# Varying a nanobody against a DUF739 protein

The starting design is a 123-residue nanobody whose three binding loops, CDR1 to CDR3, rest on helices and loops of a DUF739 domain-containing protein from Eubacteriales. All structures and binding outcomes here are computed by a model, not measured.

Target: MIYNYSKLLGRIKEIYGTQEKFAKALGMGRVSLSQRLNCKLEFTQNEINRSIELLGLNTLDIPAYFFQYR

Starting nanobody: EVQLVESGGGVVQPGGSLRLSCAASGFTSPKPFSYWYRQAAGIERELIASITNGGTTDYVDSVKGRFTISRDNSENTMYLQMNSLRAEDTGLYYCASIHRMTDGGRTYLAMYWGQGTLVTVSS

Predicted complex (target, then binder):
Amino acid sequence: MIYNYSKLLGRIKEIYGTQEKFAKALGMGRVSLSQRLNCKLEFTQNEINRSIELLGLNTLDIPAYFFQYR
Amino acid sequence: EVQLVESGGGVVQPGGSLRLSCAASGFTSPKPFSYWYRQAAGIERELIASITNGGTTDYVDSVKGRFTISRDNSENTMYLQMNSLRAEDTGLYYCASIHRMTDGGRTYLAMYWGQGTLVTVSS
Repeated sequence: MIYNYSKLLGRIKEIYGTQEKFAKALGMGRVSLSQRLNCKLEFTQNEINRSIELLGLNTLDIPAYFFQYR
Repeated sequence: EVQLVESGGGVVQPGGSLRLSCAASGFTSPKPFSYWYRQAAGIERELIASITNGGTTDYVDSVKGRFTISRDNSENTMYLQMNSLRAEDTGLYYCASIHRMTDGGRTYLAMYWGQGTLVTVSS
């Protein structure tokens, strides 16, 4: 596990309530999002850009939400 | 191999100006996100500014209006113009960038850091 997604998970719950709802808004399946959150797959640049837009974040937030080491 | 190298640090009087540079090498595509951080002695590293490959900038409140992040047209060098410097701006300044990597047929994003350049603001 390379990255700590705890801030991202908290923000998803705050804005969307569930990972499934966020995955749908992001245009991916719930399993695909889970694989990223469990560090089995990586977020792409487009996925990060869409995520910050959907979650009301900006580029200053990207390191804390997507690139924190555990 | 991706490398980031900061330069331009030094000793400056309060109210003075300094321009930092971050030279980047080993990239095959534009950097989607680039950042300046700073770290004062005994404090966690603080993110202070961001710039996208499209030129959109953002700043933390403590430097807004005094610092300007920019980059050259080739996107190989990023700058931090620091004006109206204060003693609390003293610290080690790092550039950082998120880059696209390909390893074993996988493509992913990773964050890279420079080694830092020291800025000392003292009278």

Numbering is sequential along each chain, not an antibody scheme, and residues belong to the binder unless labelled as the target's.

In CDR1, Phe33 lies against target Ile48, Thr59 and Ile62, while Tyr35 hydrogen-bonds to the backbone of target Thr59. CDR2 covers target Thr59 and Leu60, the latter alongside framework Leu47. In CDR3, Ile98, Leu109 and Met111 gather around target Phe67, and Arg106 forms a salt bridge with target Glu42.

Each design makes one substitution in the working design, the best so far, and is compared with it.

## 1. Asp58→Glu

Q: Asp58 in CDR2 touches target Leu60. What does lengthening it to glutamate do?

A: Predicted affinity increases, and Glu58 is kept. It reaches target Asn58 as well as Leu60, though Ser50 leaves the latter. The extra methylene probably offers more packing surface.

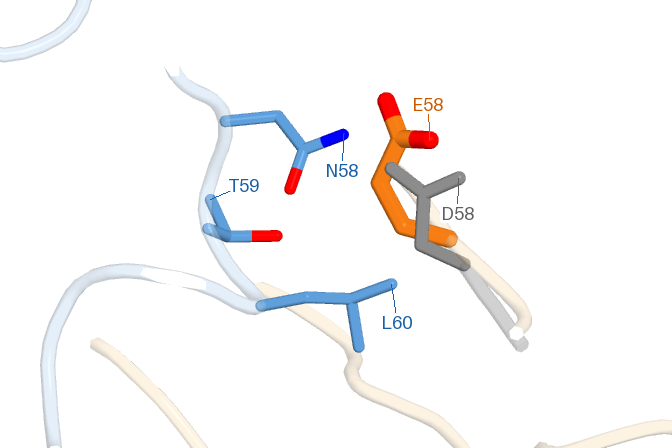
Asp58→Glu, with the old side chain gray, the new one orange, and target Asn58, Thr59 and Leu60 blue. In every panel, a dashed line is a polar contact in that particular model; a bond that most other predictions lack is treated as absent in the text.

## 2. Asn53→Asp

Q: Asn53 in CDR2 has no stable target partner. How does negatively charged aspartate compare?

A: It outperforms asparagine in silico and is carried forward. Asp53 hydrogen-bonds to target Gln45, a pairing of carboxylate and polar partner that plausibly explains the gain.

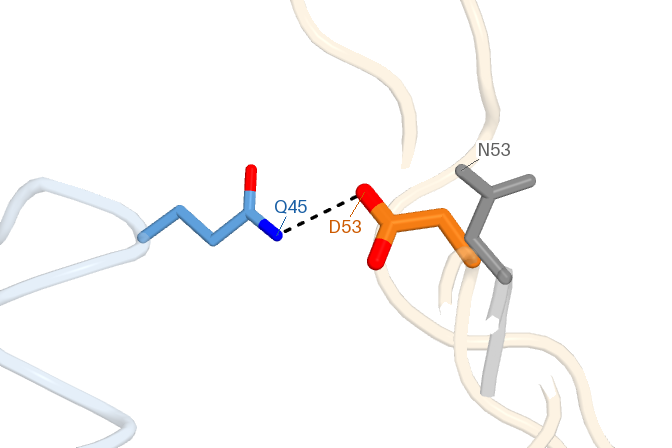
Asn53→Asp beside target Gln45.

## 3. Phe33→Trp

Q: Phe33 in CDR1 now contacts target Gln45, Ile48, Asn49, Thr59 and Ile62. What happens with a larger ring?

A: Predicted affinity falls, so Phe33 stays. Tryptophan loses target Thr59, which Ser50 and Thr52 now lean on, and Pro32 leaves target Gln45. The bulk may shift the loops unfavorably.

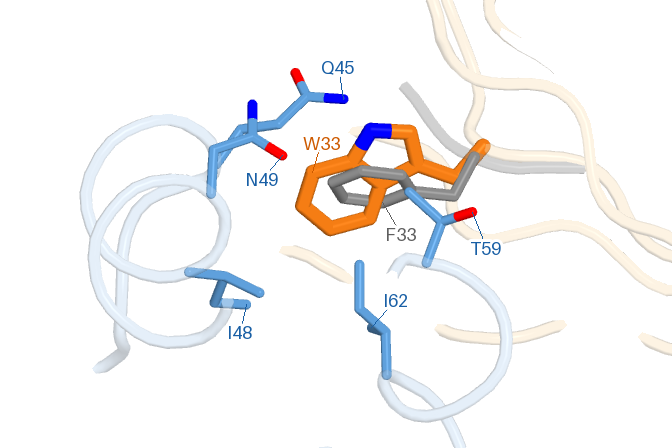
Phe33→Trp among target Gln45, Ile48, Asn49, Thr59 and Ile62.

## 4. Leu109→Ile

Q: Leu109 in CDR3 sits against target Gln45 and Phe67. How does its isomer fare?

A: Predicted affinity decreases sharply, and leucine remains. Isoleucine keeps both partners and adds target Thr44, but Phe33 loses target Ile48. Branching next to the backbone may distort the fit.

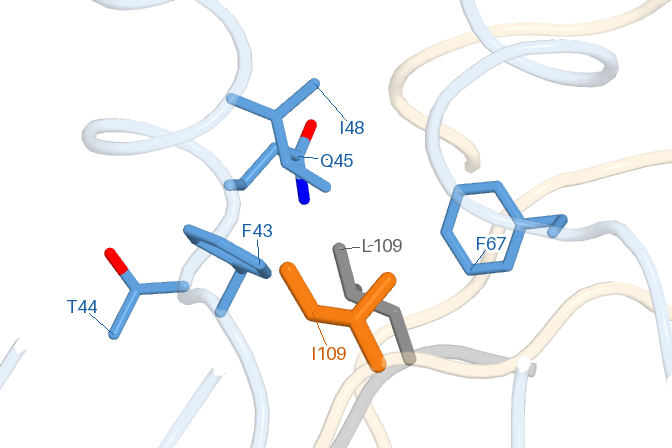
Leu109→Ile near target Thr44, Gln45 and Phe67.

## 5. Thr52→Asn

Q: Thr52 in CDR2 only grazes target Thr59. What follows from an amide side chain here?

A: Predicted affinity rises, and Asn52 joins the working design. Asn52, Tyr35 and Ser50 all settle against target Thr59, and Lys31 gains a backbone hydrogen bond with target Gln45. This apparently outweighs losing Pro32's contact with target Gln45, plus Phe33's packing and Ser50's hydrogen bond at target Thr59.

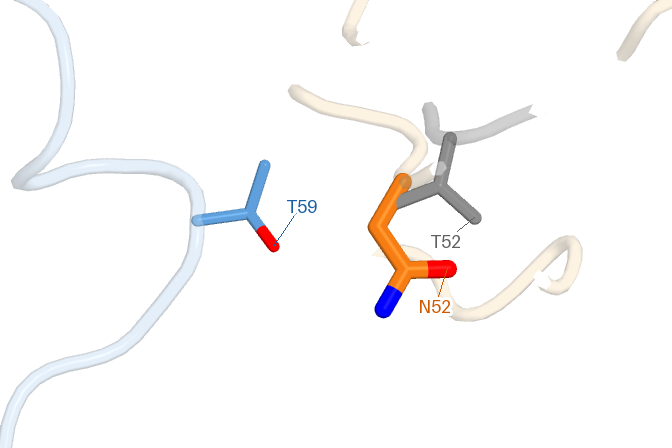
Thr52→Asn beside target Thr59.

## 6. Phe33→Trp

Q: With Asn52 present, Phe33 touches target Gln45, Ile48, Asn49 and Ile62. What does tryptophan do in this setting?

A: Predicted affinity is about level, and Phe33 stays. Tryptophan adds target Thr59 and Phe67 and hydrogen-bonds to target Asn49, but Asp53 loses its bond to target Gln45. Gains and losses may cancel.

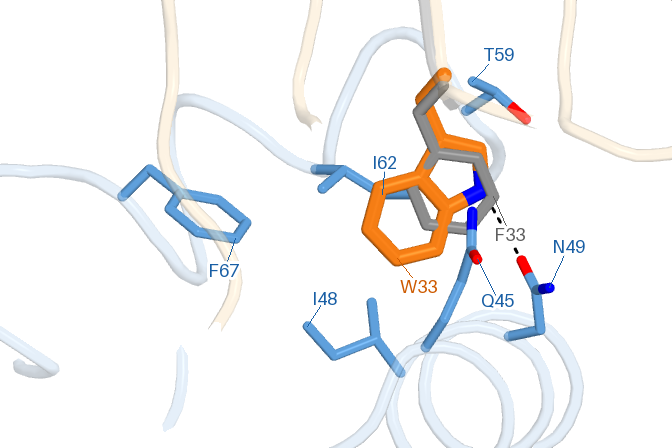
Phe33→Trp among target Gln45, Ile48, Asn49, Thr59, Ile62 and Phe67.

## 7. Glu58→Pro

Q: Glu58 lies along target Asn58 and Leu60. How does rigid, uncharged proline compare?

A: The two roughly tie in silico, so Glu58 remains. Proline meets the same partners, suggesting that packing matters more here than charge.

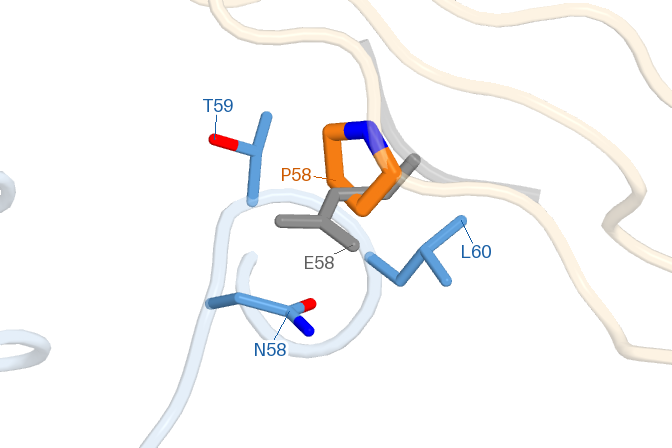
Glu58→Pro near target Asn58, Thr59 and Leu60.

## 8. Lys31→Ala

Q: Lys31 in CDR1 makes a backbone hydrogen bond with target Gln45. What does trimming it to alanine do?

A: Predicted affinity holds about steady, and Lys31 is retained. That bond and several other contacts disappear, perhaps offset by Pro32 meeting target Gln45 and by Phe33 and Ser50 gaining interactions with target Thr59.

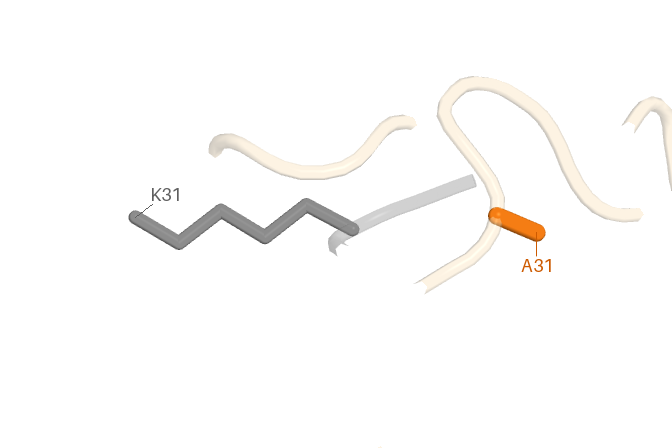
Lys31→Ala, with the old binder overlaid on the new pose and no target residue near enough to draw.

## 9. Leu109→Val

Q: Leu109 now touches target Thr44, Gln45 and Phe67, with a backbone hydrogen bond to target Tyr3. What about the shorter valine?

A: It is far inferior by the score and is dropped. The packing partners remain and Met111 gains target Phe67, but the hydrogen bond goes. Like isoleucine, valine branches beside the backbone, which this position seems to tolerate poorly.

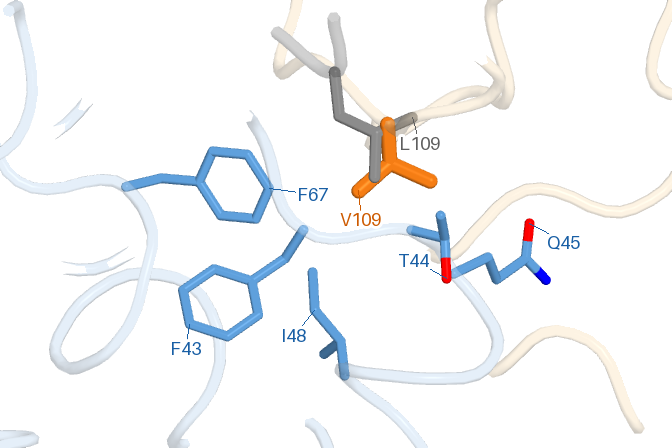
Leu109→Val near target Thr44, Gln45 and Phe67.

## 10. Met111→Trp

Q: Met111 in CDR3 rests on target Pro63. How does a broad aromatic side chain fare?

A: It is expected to hurt, so methionine stays. Tryptophan adds target Phe67, but the hydrogen bonds from Tyr35 to target Thr59 and from Asp53 to target Gln45 vanish. Its bulk may tilt the binder.

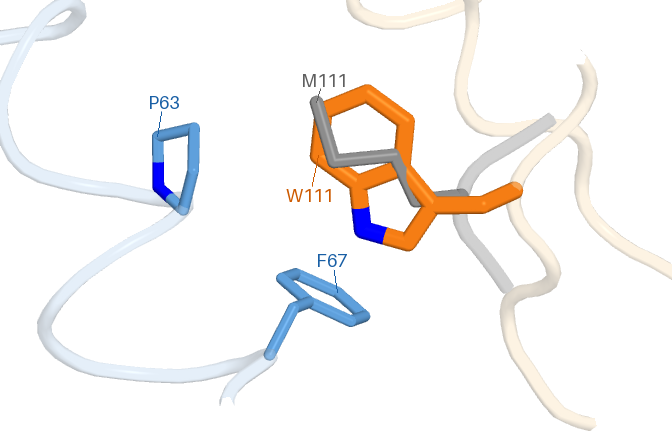
Met111→Trp beside target Pro63 and Phe67.

## 11. Ser50→Thr

Q: Ser50 in CDR2 contacts target Thr59 and Leu60. What does an added methyl group do?

A: Predicted affinity decreases, and serine remains. Threonine has the same partners, so the contacts do not explain the result.

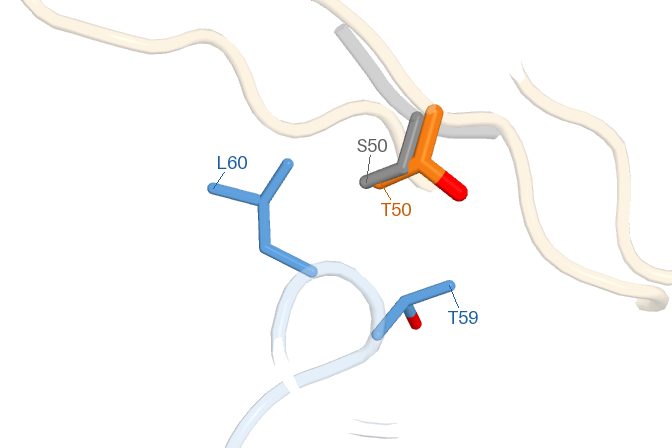
Ser50→Thr beside target Thr59 and Leu60.

## 12. Ile51→Tyr

Q: Ile51 in CDR2 just brushes target Thr59. How does tyrosine compare?

A: It underperforms in silico and is set aside. Tyrosine finds no lasting partner, while at target Thr59, Tyr35 loses packing and Ser50 gains a hydrogen bond. The cost may be indirect, through loop shape.

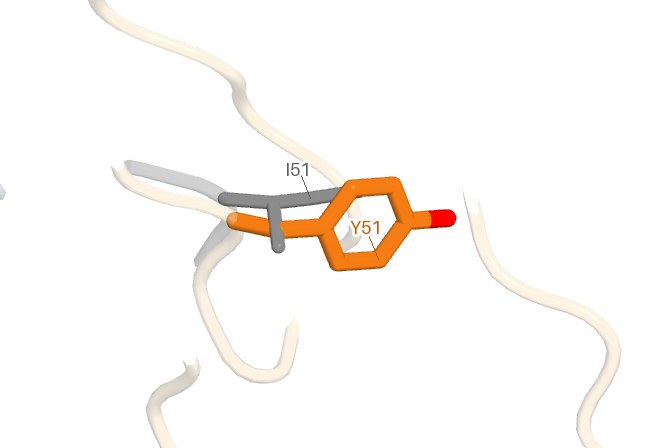
Ile51→Tyr, with no target residue near enough to draw.

## 13. Ile98→Val

Q: Ile98 in CDR3 leans on target Phe67. What happens with one carbon fewer?

A: Predicted affinity barely moves, and Ile98 stays. Valine still reaches target Phe67, which may suffice. Elsewhere, Phe33 and Ser50 gain hydrogen bonds as Tyr35 and Asp53 give some up.

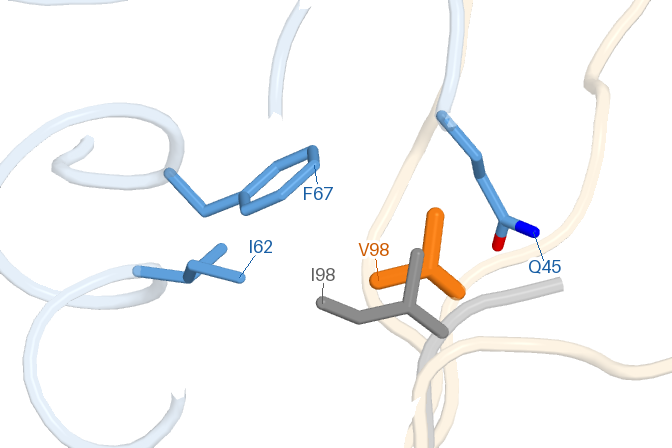
Ile98→Val near target Gln45, Ile62 and Phe67.

## 14. Pro32→Ala

Q: Pro32 in CDR1 scarcely meets target Gln45. What does the more flexible alanine do?

A: Predicted affinity falls, so proline remains. Alanine contacts target Gln45, but the backbone hydrogen bonds of Lys31 and Leu109 are lost. Proline's ring may hold a useful loop shape.

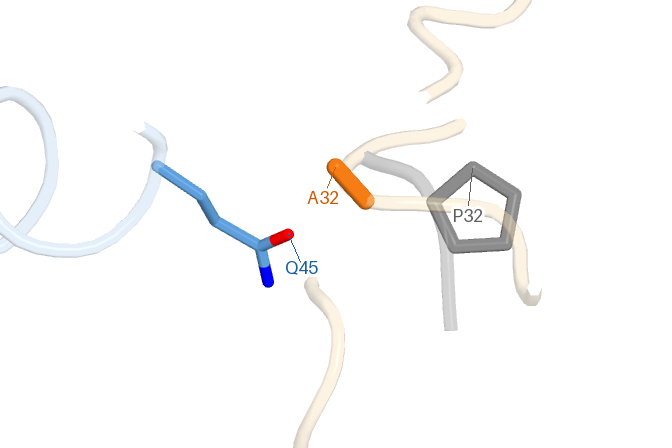
Pro32→Ala beside target Gln45.

## 15. Pro32→Val

Q: How does valine, closer to proline in size, fare in that same spot beside target Gln45?

A: It too is inferior by the score and is dropped. It touches target Gln45 and loses the same backbone bonds, suggesting that proline's rigidity matters more than its size.

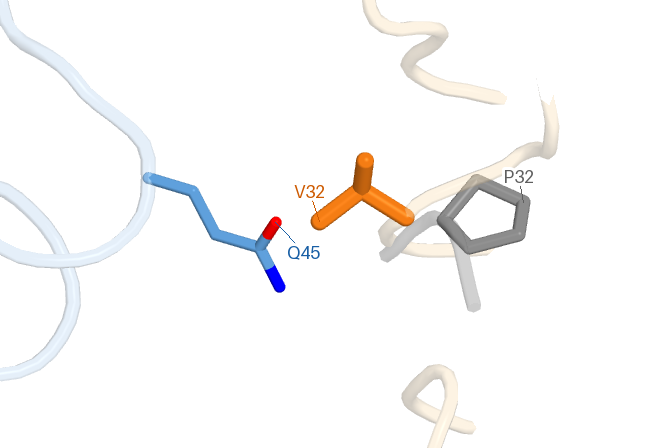
Pro32→Val beside target Gln45.

## 16. Asp53→Asn

Q: Asp53 now hydrogen-bonds to target Gln45 and Asn49. What does restoring asparagine do?

A: Predicted affinity is essentially unchanged, and Asp53 stays. Asparagine bonds to target Asn46 and Asn49, whereas before design 2 it had no partner. With Asn52 present, the charge appears dispensable.

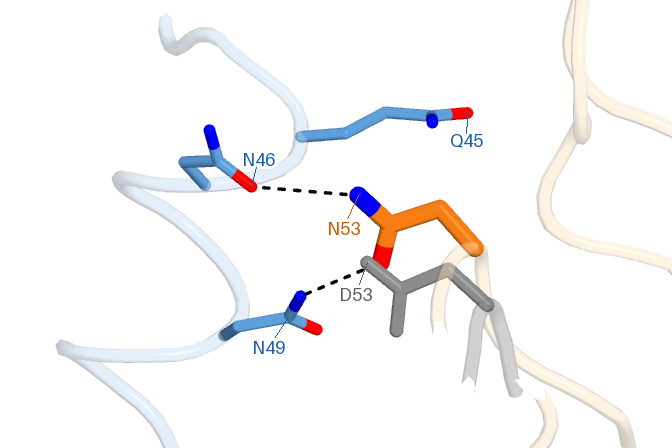
Asp53→Asn near target Gln45, Asn46 and Asn49.

## 17. Thr107→Asn

Q: Thr107 in CDR3 skims target Glu42. How does asparagine compare?

A: They perform alike in silico, so threonine remains. Asparagine's contact is just as marginal, probably leaving little to gain or lose.

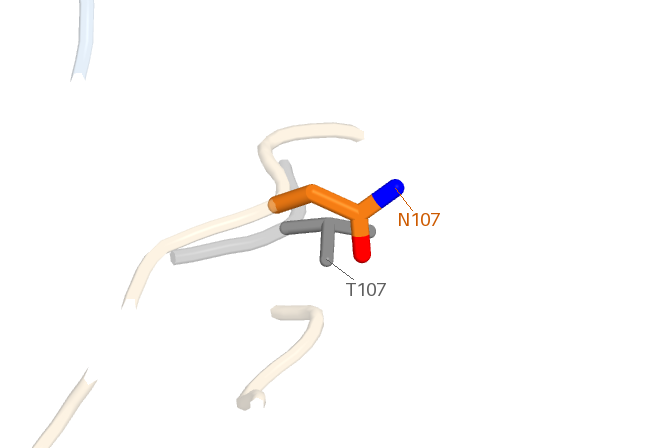
Thr107→Asn, with no target residue near enough to draw.

## 18. Tyr35→Leu

Q: Tyr35 in CDR1 lies against target Thr59 and Pro63 and hydrogen-bonds to the former's backbone. What follows from leucine here?

A: Predicted affinity falls steeply, and tyrosine stays. The model cannot place this binder reliably, so its contacts are unknown. Losing both the ring and its hydrogen-bonding hydroxyl is a likely cause.

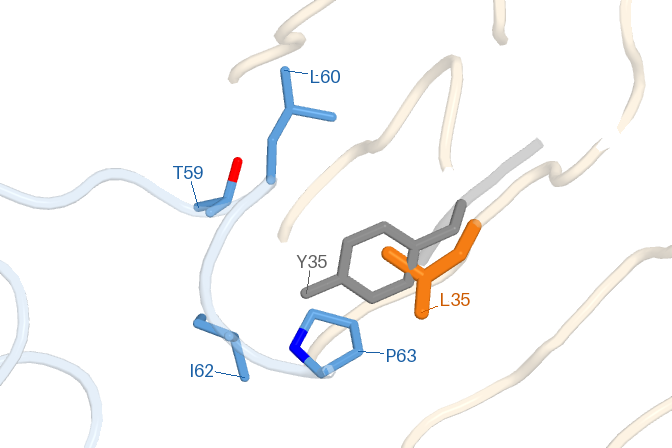
Tyr35→Leu with target Thr59, Leu60, Ile62 and Pro63.

## 19. Phe33→Ser

Q: Phe33 touches target Gln45, Ile48, Asn49 and Ile62. What does small, polar serine do?

A: It is expected to hurt greatly, so Phe33 remains. Serine only grazes target Gln45, and Lys31 and Tyr35 lose their hydrogen bonds. Removing the ring probably leaves the target's hydrophobic patch uncovered.

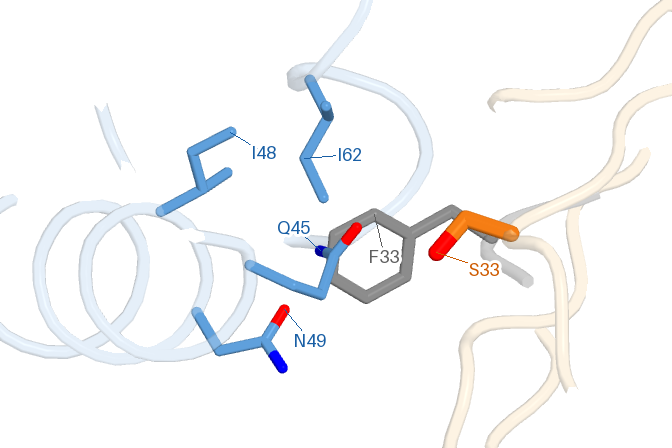
Phe33→Ser among target Gln45, Ile48, Asn49 and Ile62.

## What this target wants

The best design combines Asp58→Glu, Asn53→Asp and Thr52→Asn. It far outperforms the start in silico, and its interface is predicted with confidence.

Final nanobody: EVQLVESGGGVVQPGGSLRLSCAASGFTSPKPFSYWYRQAAGIERELIASINDGGTTEYVDSVKGRFTISRDNSENTMYLQMNSLRAEDTGLYYCASIHRMTDGGRTYLAMYWGQGTLVTVSS

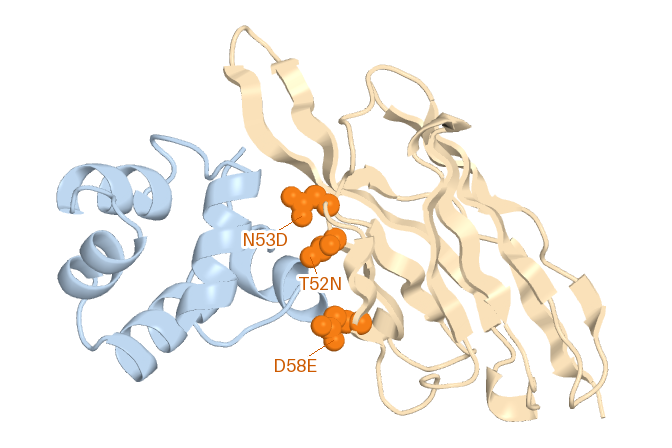
The final complex, with the target pale blue, the binder pale orange and side chains that differ from the start as orange spheres.

The predictions favor an interface carried by Phe33 over target Ile48 and Ile62, Tyr35 bonded to the backbone of target Thr59, and Leu109 against target Gln45 and Phe67. Around these, they favor proline at 32, serine at 50, asparagine at 52, a hydrogen-bonding side chain at 53, and glutamate or proline at 58 to pack against target Asn58 and Leu60. Positions 31, 98 and 107 tolerate the substitutions tried.

They disfavor removing the ring at 32, 33 or 35, branching beside the backbone at 50 or 109, and large aromatics at 51 or 111. Tryptophan at 33 is neutral at best: touching more of the target does not by itself raise predicted affinity.